# Fitting a nanobody to a pyridoxamine 5'-phosphate oxidase domain

An isoleucine on a β-strand gives this site its character, offering a binder both a hydrophobic side chain and a backbone to hydrogen-bond with. It belongs to the target, a pyridoxamine 5'-phosphate oxidase N-terminal domain-containing protein from the Terrabacteria group.

Target sequence: MNTIPDSHRDLFDGAHIATLSTLGADGTPQVTALWYLADGDTVATSLMTSRQKYKNILAHPKATLFIIDPANPFRTLEIRADASIESDPDLALFDRVVRRYGQDPATFPAPREDRVVLRLTPTRVVAQG

Starting nanobody: QLQLVETGGGLVKPGGSLRLSCVVSGFTLRSYFMAWVRQAPGKELEWVSTIEGRIGDTYYEDSVRGRFTISTDNAKNTLYLQMSSLKPEDTAVYYCARVRTLVGGRIYRADPWGQGTQVTVSS

Modelled complex:
């Protein structure tokens, strides 16, 4: 229940746009789109420390990642997870994410300052389709 | 070579104050989360405080909140812990550490660690 099933491993390992849900201080969910890396059964992604989702994670270290198969909207993967923060001072993780999604980190037009790694460790995985 | 060197420990009476310093070499502390961790005689390591090096957001263990202040001087690449209203229960070796992993603002994994400085609170 806390591992990625073989039936949906291709969806997890793919370079799809995922949604991330974090919990605001008042209990309101915030949902945003993001790029990520599959790292074994964990998820890694780059966040700026100025973003609300980062602040939400520090206050409440849980998140949910959701992936819809772009070729089949009934095929989905929900990953409920514990969240942790790691430094990315050399931007090694950020650069890996950018390359995974087909872009060149040297020219990709995104801010490089104040980035950290968000790591999600699955506690419950729900696959459909 | 990554090095963390703690100084400023010593013997102090209850109610007293000390300031610990941790001089960092081999990396820029501003780029990392930094922490103080302590170990009392015969006890496990206990997280004390964490600071985010760039923005300066701080986090404290409940028993030290309001008595201890973590801070940095980026020009000197030095981490501080200002301790006041010291109690016998604060007696421990105090370590500074570079945080590898945070969960909810608390240290989960750290590397490197300093050698530690002894703080003894006794009448």

All structures and binding effects here are computed, and only experiments could confirm them. Numbering runs sequentially along each chain and follows no antibody scheme.

In the starting model, L102 in the binder's CDR3 loop touches that isoleucine, target I85, and their backbones share a hydrogen bond. Binder V103 lies against target P61 and S84. From CDR1, S31 meets target P89, Y32 meets target S87 and P89, and F33 meets target I85 and V116. From CDR2, R54 forms a salt bridge with target D114, and Y59 leans on target L58.

Each mutant is built on the best design so far and compared with it.

## CDR2 and CDR1 beside the target's strands

Q: Binder E52, in CDR2, has no lasting contact with the target. Would the E52->F mutant bind more weakly or more strongly?

A: More strongly, the model predicts, and the mutation is carried forward. F52 settles against target T49 and V116, probably giving this largely nonpolar patch a better partner than a carboxylate. Elsewhere, binder Y59 gains a hydrogen bond to target Y54, while binder Y32 leaves target S87.

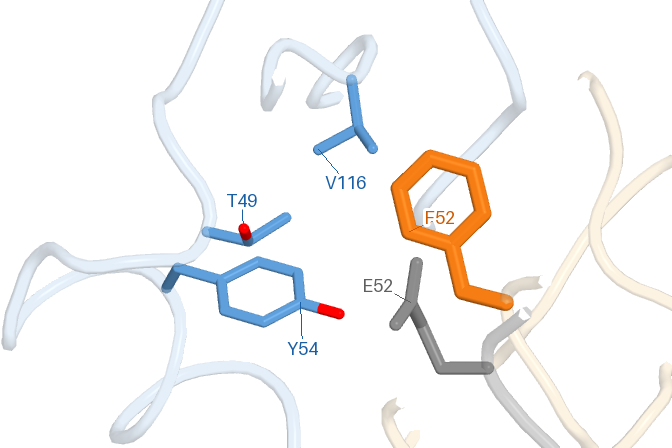
E52->F is shown with the old side chain in gray, the new one in orange, and target T49, Y54 and V116 in blue. In every panel, a dashed line is a polar contact in that particular model; the discussion ignores those that don't recur across predictions.

Q: Binder F33, in CDR1, rests on target I85, S87 and V116 and has a backbone hydrogen bond to that serine. Is F33->T good or bad news for binding?

A: Very bad news, by prediction, so F33 stays. The mutant cannot be placed reliably on the target. Threonine is plausibly too small to cover the hydrophobic surface that the ring spans.

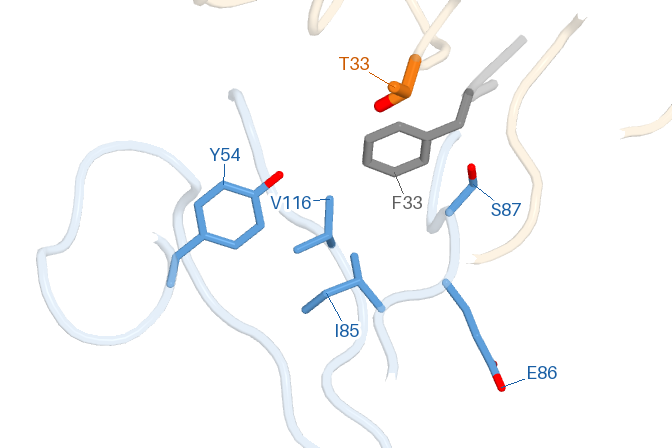
F33->T is shown with target I85, S87 and V116.

Q: Binder S31, in CDR1, touches P89 in a target loop. Does S31->D enhance or diminish binding?

A: Predicted binding is essentially unaltered, and the mutation is not kept. D31 touches the same proline, which has no charge to complement a carboxylate and presumably offers it nothing extra.

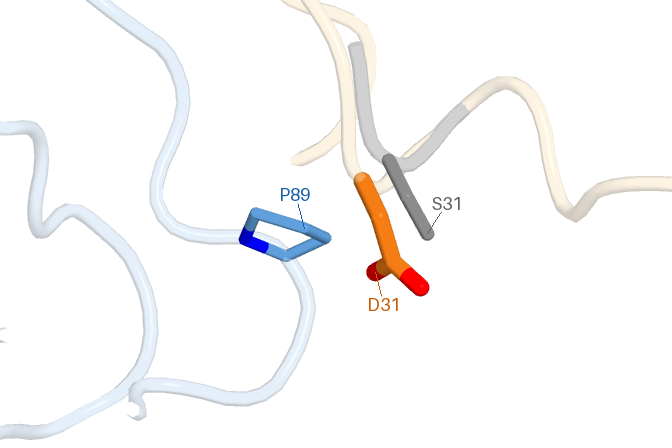
S31->D is shown beside target P89.

## Around target I85 and its neighboring loops

Q: Binder R54, in CDR2, now lies against target E113, while L102, in CDR3, holds target I85. Is the effect of R54->A + L102->M on affinity positive, negative or null?

A: The computed effect is negative, and both mutations are dropped. A54 only grazes target D114, M102 preserves the packing and backbone bond with target I85, and binder Y32 regains target S87. The cost could come from losing the long cationic side chain near an acidic loop, from methionine's flexibility, or from both.

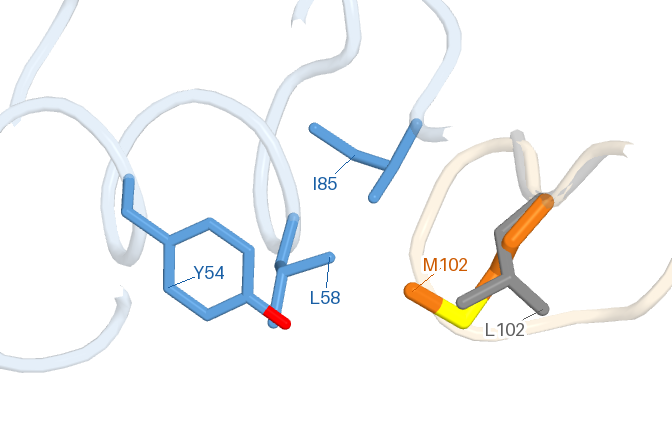
L102->M is shown with target Y54, L58 and I85.

Q: In CDR3, R100 brushes target I85, E86 and S87, and T101 brushes target S84, I85 and E86. Would R100->Y + T101->Y weaken or strengthen binding?

A: It most likely weakens binding greatly, and neither mutation is kept. No dependable bound arrangement emerges. Two rings may crowd the strand, and removing arginine may forfeit attraction to target E86, but the effects cannot be separated.

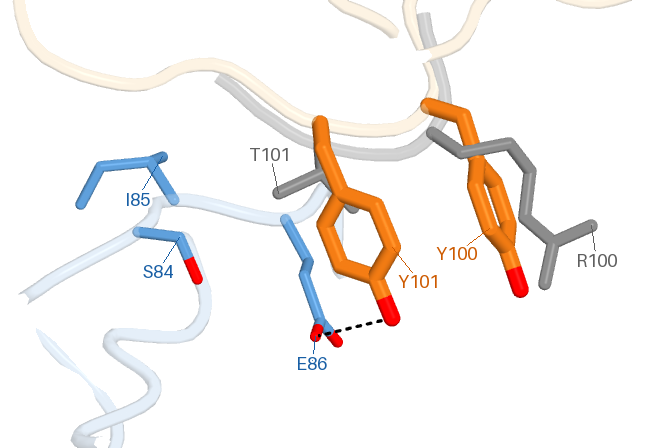
R100->Y + T101->Y is shown with target S84, I85 and E86.

Q: Also in CDR3, V99 lightly touches target S87, and V103 sits against target P61. Is V99->N + V103->W good or bad news for binding?

A: The prediction is very bad news, so both valines remain. The model finds no trustworthy placement for this mutant. A polar asparagine might unsettle the loop, or tryptophan might be too bulky beside the proline.

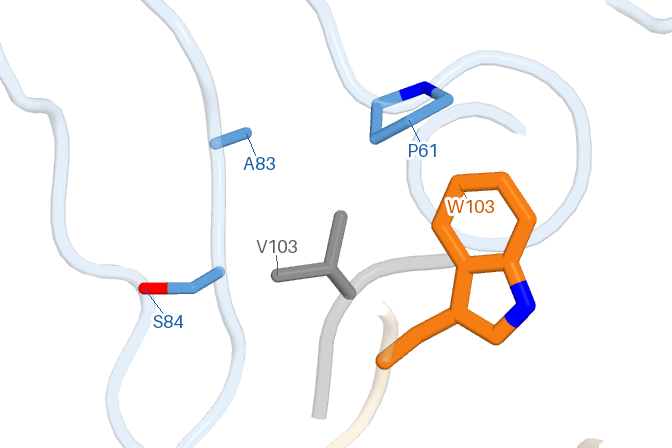
V103->W is shown with target P61, A83 and S84.

Q: The ring of binder F33 spans target I85, S87 and V116. Does F33->L enhance or diminish binding?

A: Modelled binding is sharply diminished, and F33 is retained. L33 only skims target Y54, I85, S87 and V116, without the backbone hydrogen bond, although binder F52 gains contact with target R115. Since leucine and threonine both fall short, hydrophobicity alone seems insufficient, and the ring's reach and flat shape probably matter.

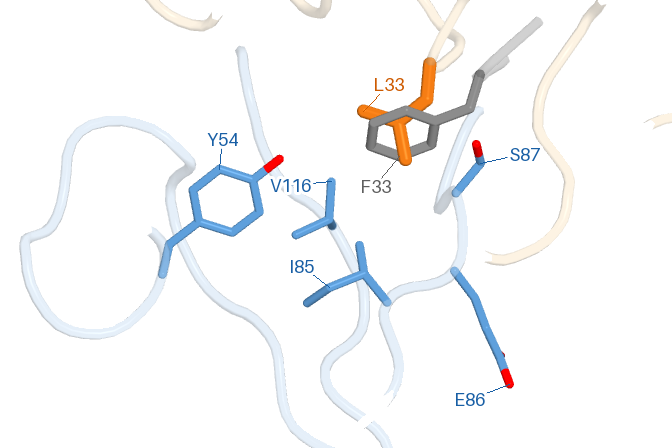
F33->L is shown with target Y54, I85, S87 and V116.

Q: Binder V99 grazes target S87, and binder V103 contacts target P61. Is the effect of V99->T + V103->I on affinity positive, negative or null?

A: Strongly negative in the prediction, so the pair is discarded. T99 has no stable target contact, and I103 trades packing against the proline for faint contact with target A83 and S84. Binder F33 gains target E86 but loses its hydrogen bond to target S87, whose backbone now pairs with that of binder R100. This suggests a shift in how CDR3 sits, though this mutant alone cannot say which mutation causes it.

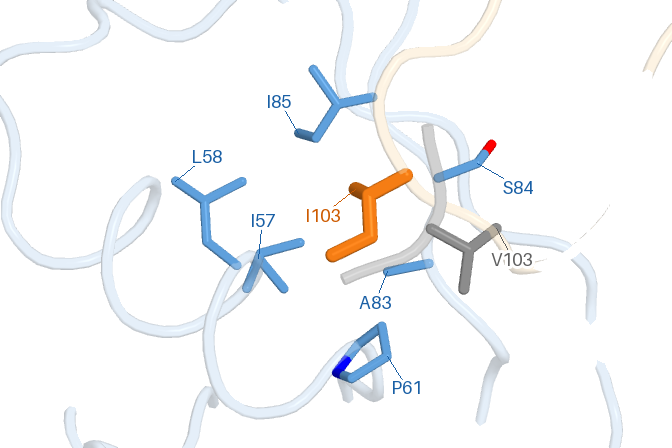
V103->I is shown with target P61, A83, S84 and I85.

Q: Binder R54 lies against E113 in the target's acidic loop. Would the R54->K mutant bind more weakly or more strongly?

A: Probably neither, as the two are predicted to be roughly equal, and R54 stays. K54 makes a backbone hydrogen bond to target D114. Either long, positive side chain appears to suit this loop.

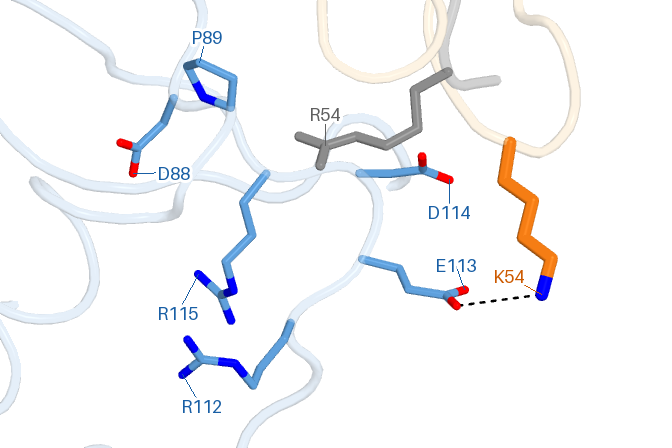
R54->K is shown with target R112, E113, D114 and R115.

Q: Binder F33 covers target I85 and V116 and hydrogen-bonds to target S87. Is F33->D good or bad news for binding?

A: The computed news is very bad, and the mutation is rejected. The mutant has no reliable bound structure. Burying a charge against hydrophobic residues is costly, and aspartate, like threonine and leucine, lacks the ring that this position seems to need.

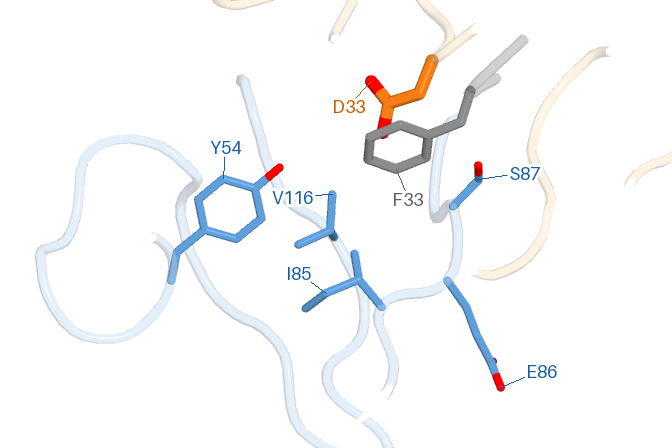
F33->D is shown with target I85, E86, S87 and V116.

## CDR3 beside target P61

Q: Binder G104 makes glancing contact with target I57 and L58, in a helix, and with nearby target P61. Does G104->K enhance or diminish binding?

A: Binding is expected to diminish greatly, so glycine remains. K104 presses against target P61, and binder Y59 loses its hydrogen bond to target Y54. These contacts hardly explain so large a drop. The loop may need glycine's small size or backbone freedom.

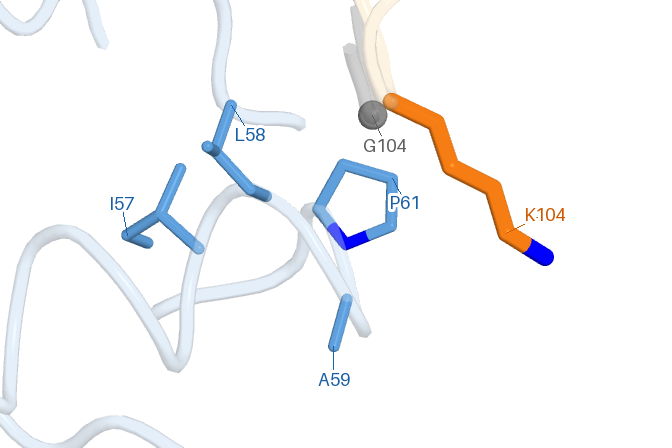
G104->K is shown with target I57, L58, A59 and P61.

Q: Binder V103 rests against target P61. Is the effect of V103->I alone on affinity positive, negative or null?

A: Essentially null, by prediction, and valine is kept. I103 holds the same proline, so an extra carbon seems tolerable. The large predicted loss with V99->T + V103->I therefore points to V99->T, by itself or in combination.

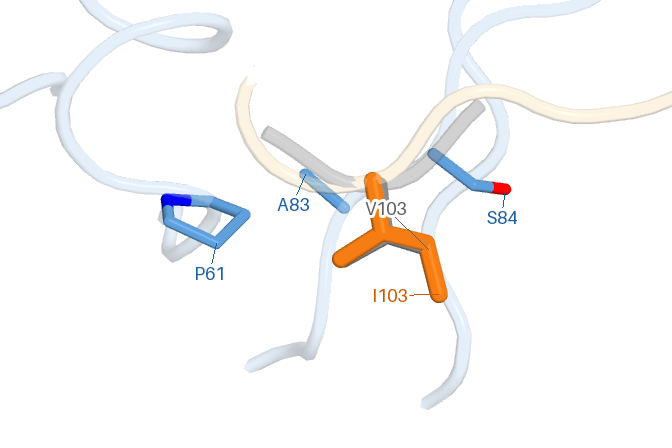
V103->I is shown with target P61, A83 and S84.

Q: Starting from the same contact between binder V103 and target P61, would V103->Q weaken or strengthen binding?

A: It is predicted to weaken binding, and valine again stays. Q103 still touches the proline, so the contacts do not explain the loss. Proline's nonpolar ring probably prefers compact, hydrophobic valine or isoleucine to a flexible amide.

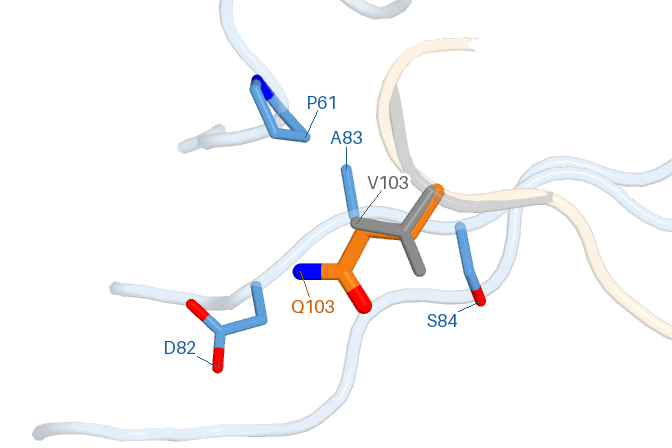
V103->Q is shown with target P61, D82, A83 and S84.

## The rim at target P89, D114 and L58

Q: Binder S31, in CDR1, touches target P89, and binder I55, in CDR2, touches target D114. Is S31->V + I55->T good or bad news for binding?

A: Good news, according to the model, and both mutations join the best design so far. Each residue keeps its partner, so the contacts alone give no explanation. Valine may suit the nonpolar proline better, and threonine the charged aspartate, but neither can be credited separately.

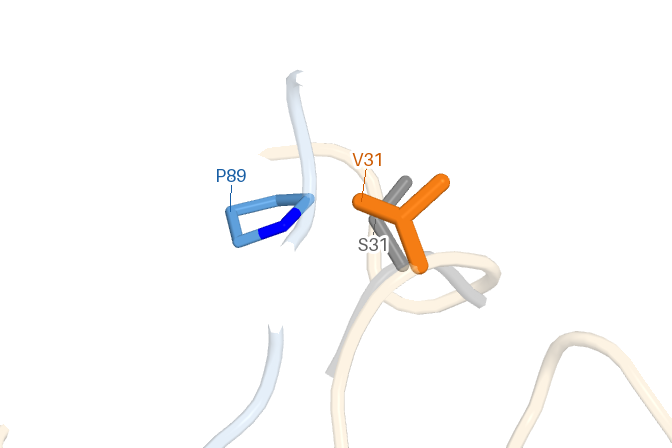
S31->V is shown beside target P89.

Q: Binder T58, in CDR2, has no persistent target contact, while G105, in CDR3, just reaches target L58. Does T58->A + G105->P enhance or diminish binding?

A: Predicted binding is enhanced, and both mutations are kept. A58 still has no steady partner, and P105 only brushes target L58. Binder Y32 regains target S87, but binder T55 leaves target D114. Hydrogen bonds are also lost between binder R54 and the backbone of target E113, and between binder Y59 and target Y54. The contacts do not account for the gain. Proline may stiffen CDR3 in a useful shape, though the alanine could also contribute.

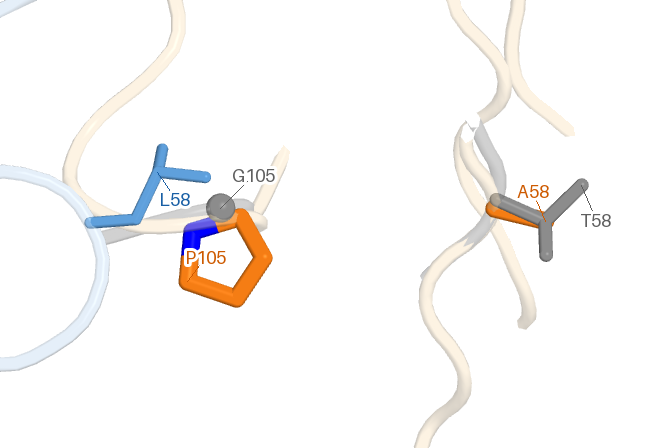
T58->A + G105->P is shown with target L58.

## The whole interface

The best design overall carries S31->V + E52->F + I55->T + T58->A + G105->P. It is predicted to bind far better than the starting nanobody, and its interface is modelled with confidence.

Final sequence: QLQLVETGGGLVKPGGSLRLSCVVSGFTLRVYFMAWVRQAPGKELEWVSTIFGRTGDAYYEDSVRGRFTISTDNAKNTLYLQMSSLKPEDTAVYYCARVRTLVGPRIYRADPWGQGTQVTVSS

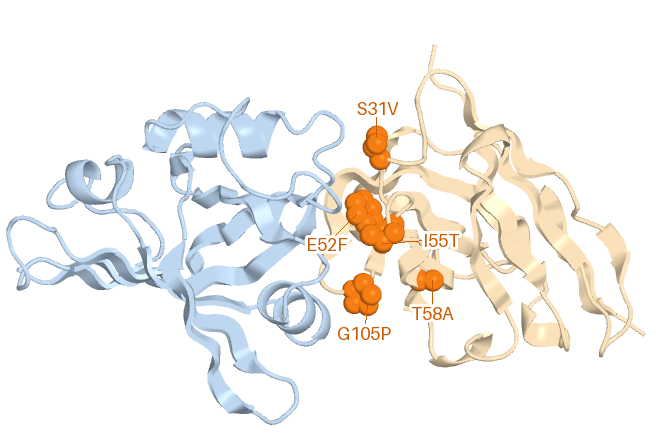
The final complex is shown with the target in pale blue, the binder in pale orange, and side chains that differ from the start as orange spheres.

The predictions favor a binder that covers the target's hydrophobic strand surface with aromatic rings. Binder F33 lies over target I85 and V116, with a backbone hydrogen bond to target S87, and binder F52 lies against target T49, D114 and V116. Alongside them, binder L102 pairs its backbone with target I85, and valine or isoleucine at binder position 103 suits target P61.

At the rim, the models favor arginine or lysine at binder position 54, beside the acidic loop. The final design also sets binder Y32 against target S87 and P89, and binder Y59 against target L58, though neither tyrosine is tested. Binder V31 with T55, and A58 with P105, are supported only as pairs.

The predictions argue against smaller, nonaromatic replacements for binder F33, glutamine at 103 and lysine in place of G104. They also disfavor the pairs R54->A + L102->M and R100->Y + T101->Y. Binder V99 is best left nonpolar, since both mutants with a polar residue there fare far worse in the models, although each also carries a second mutation.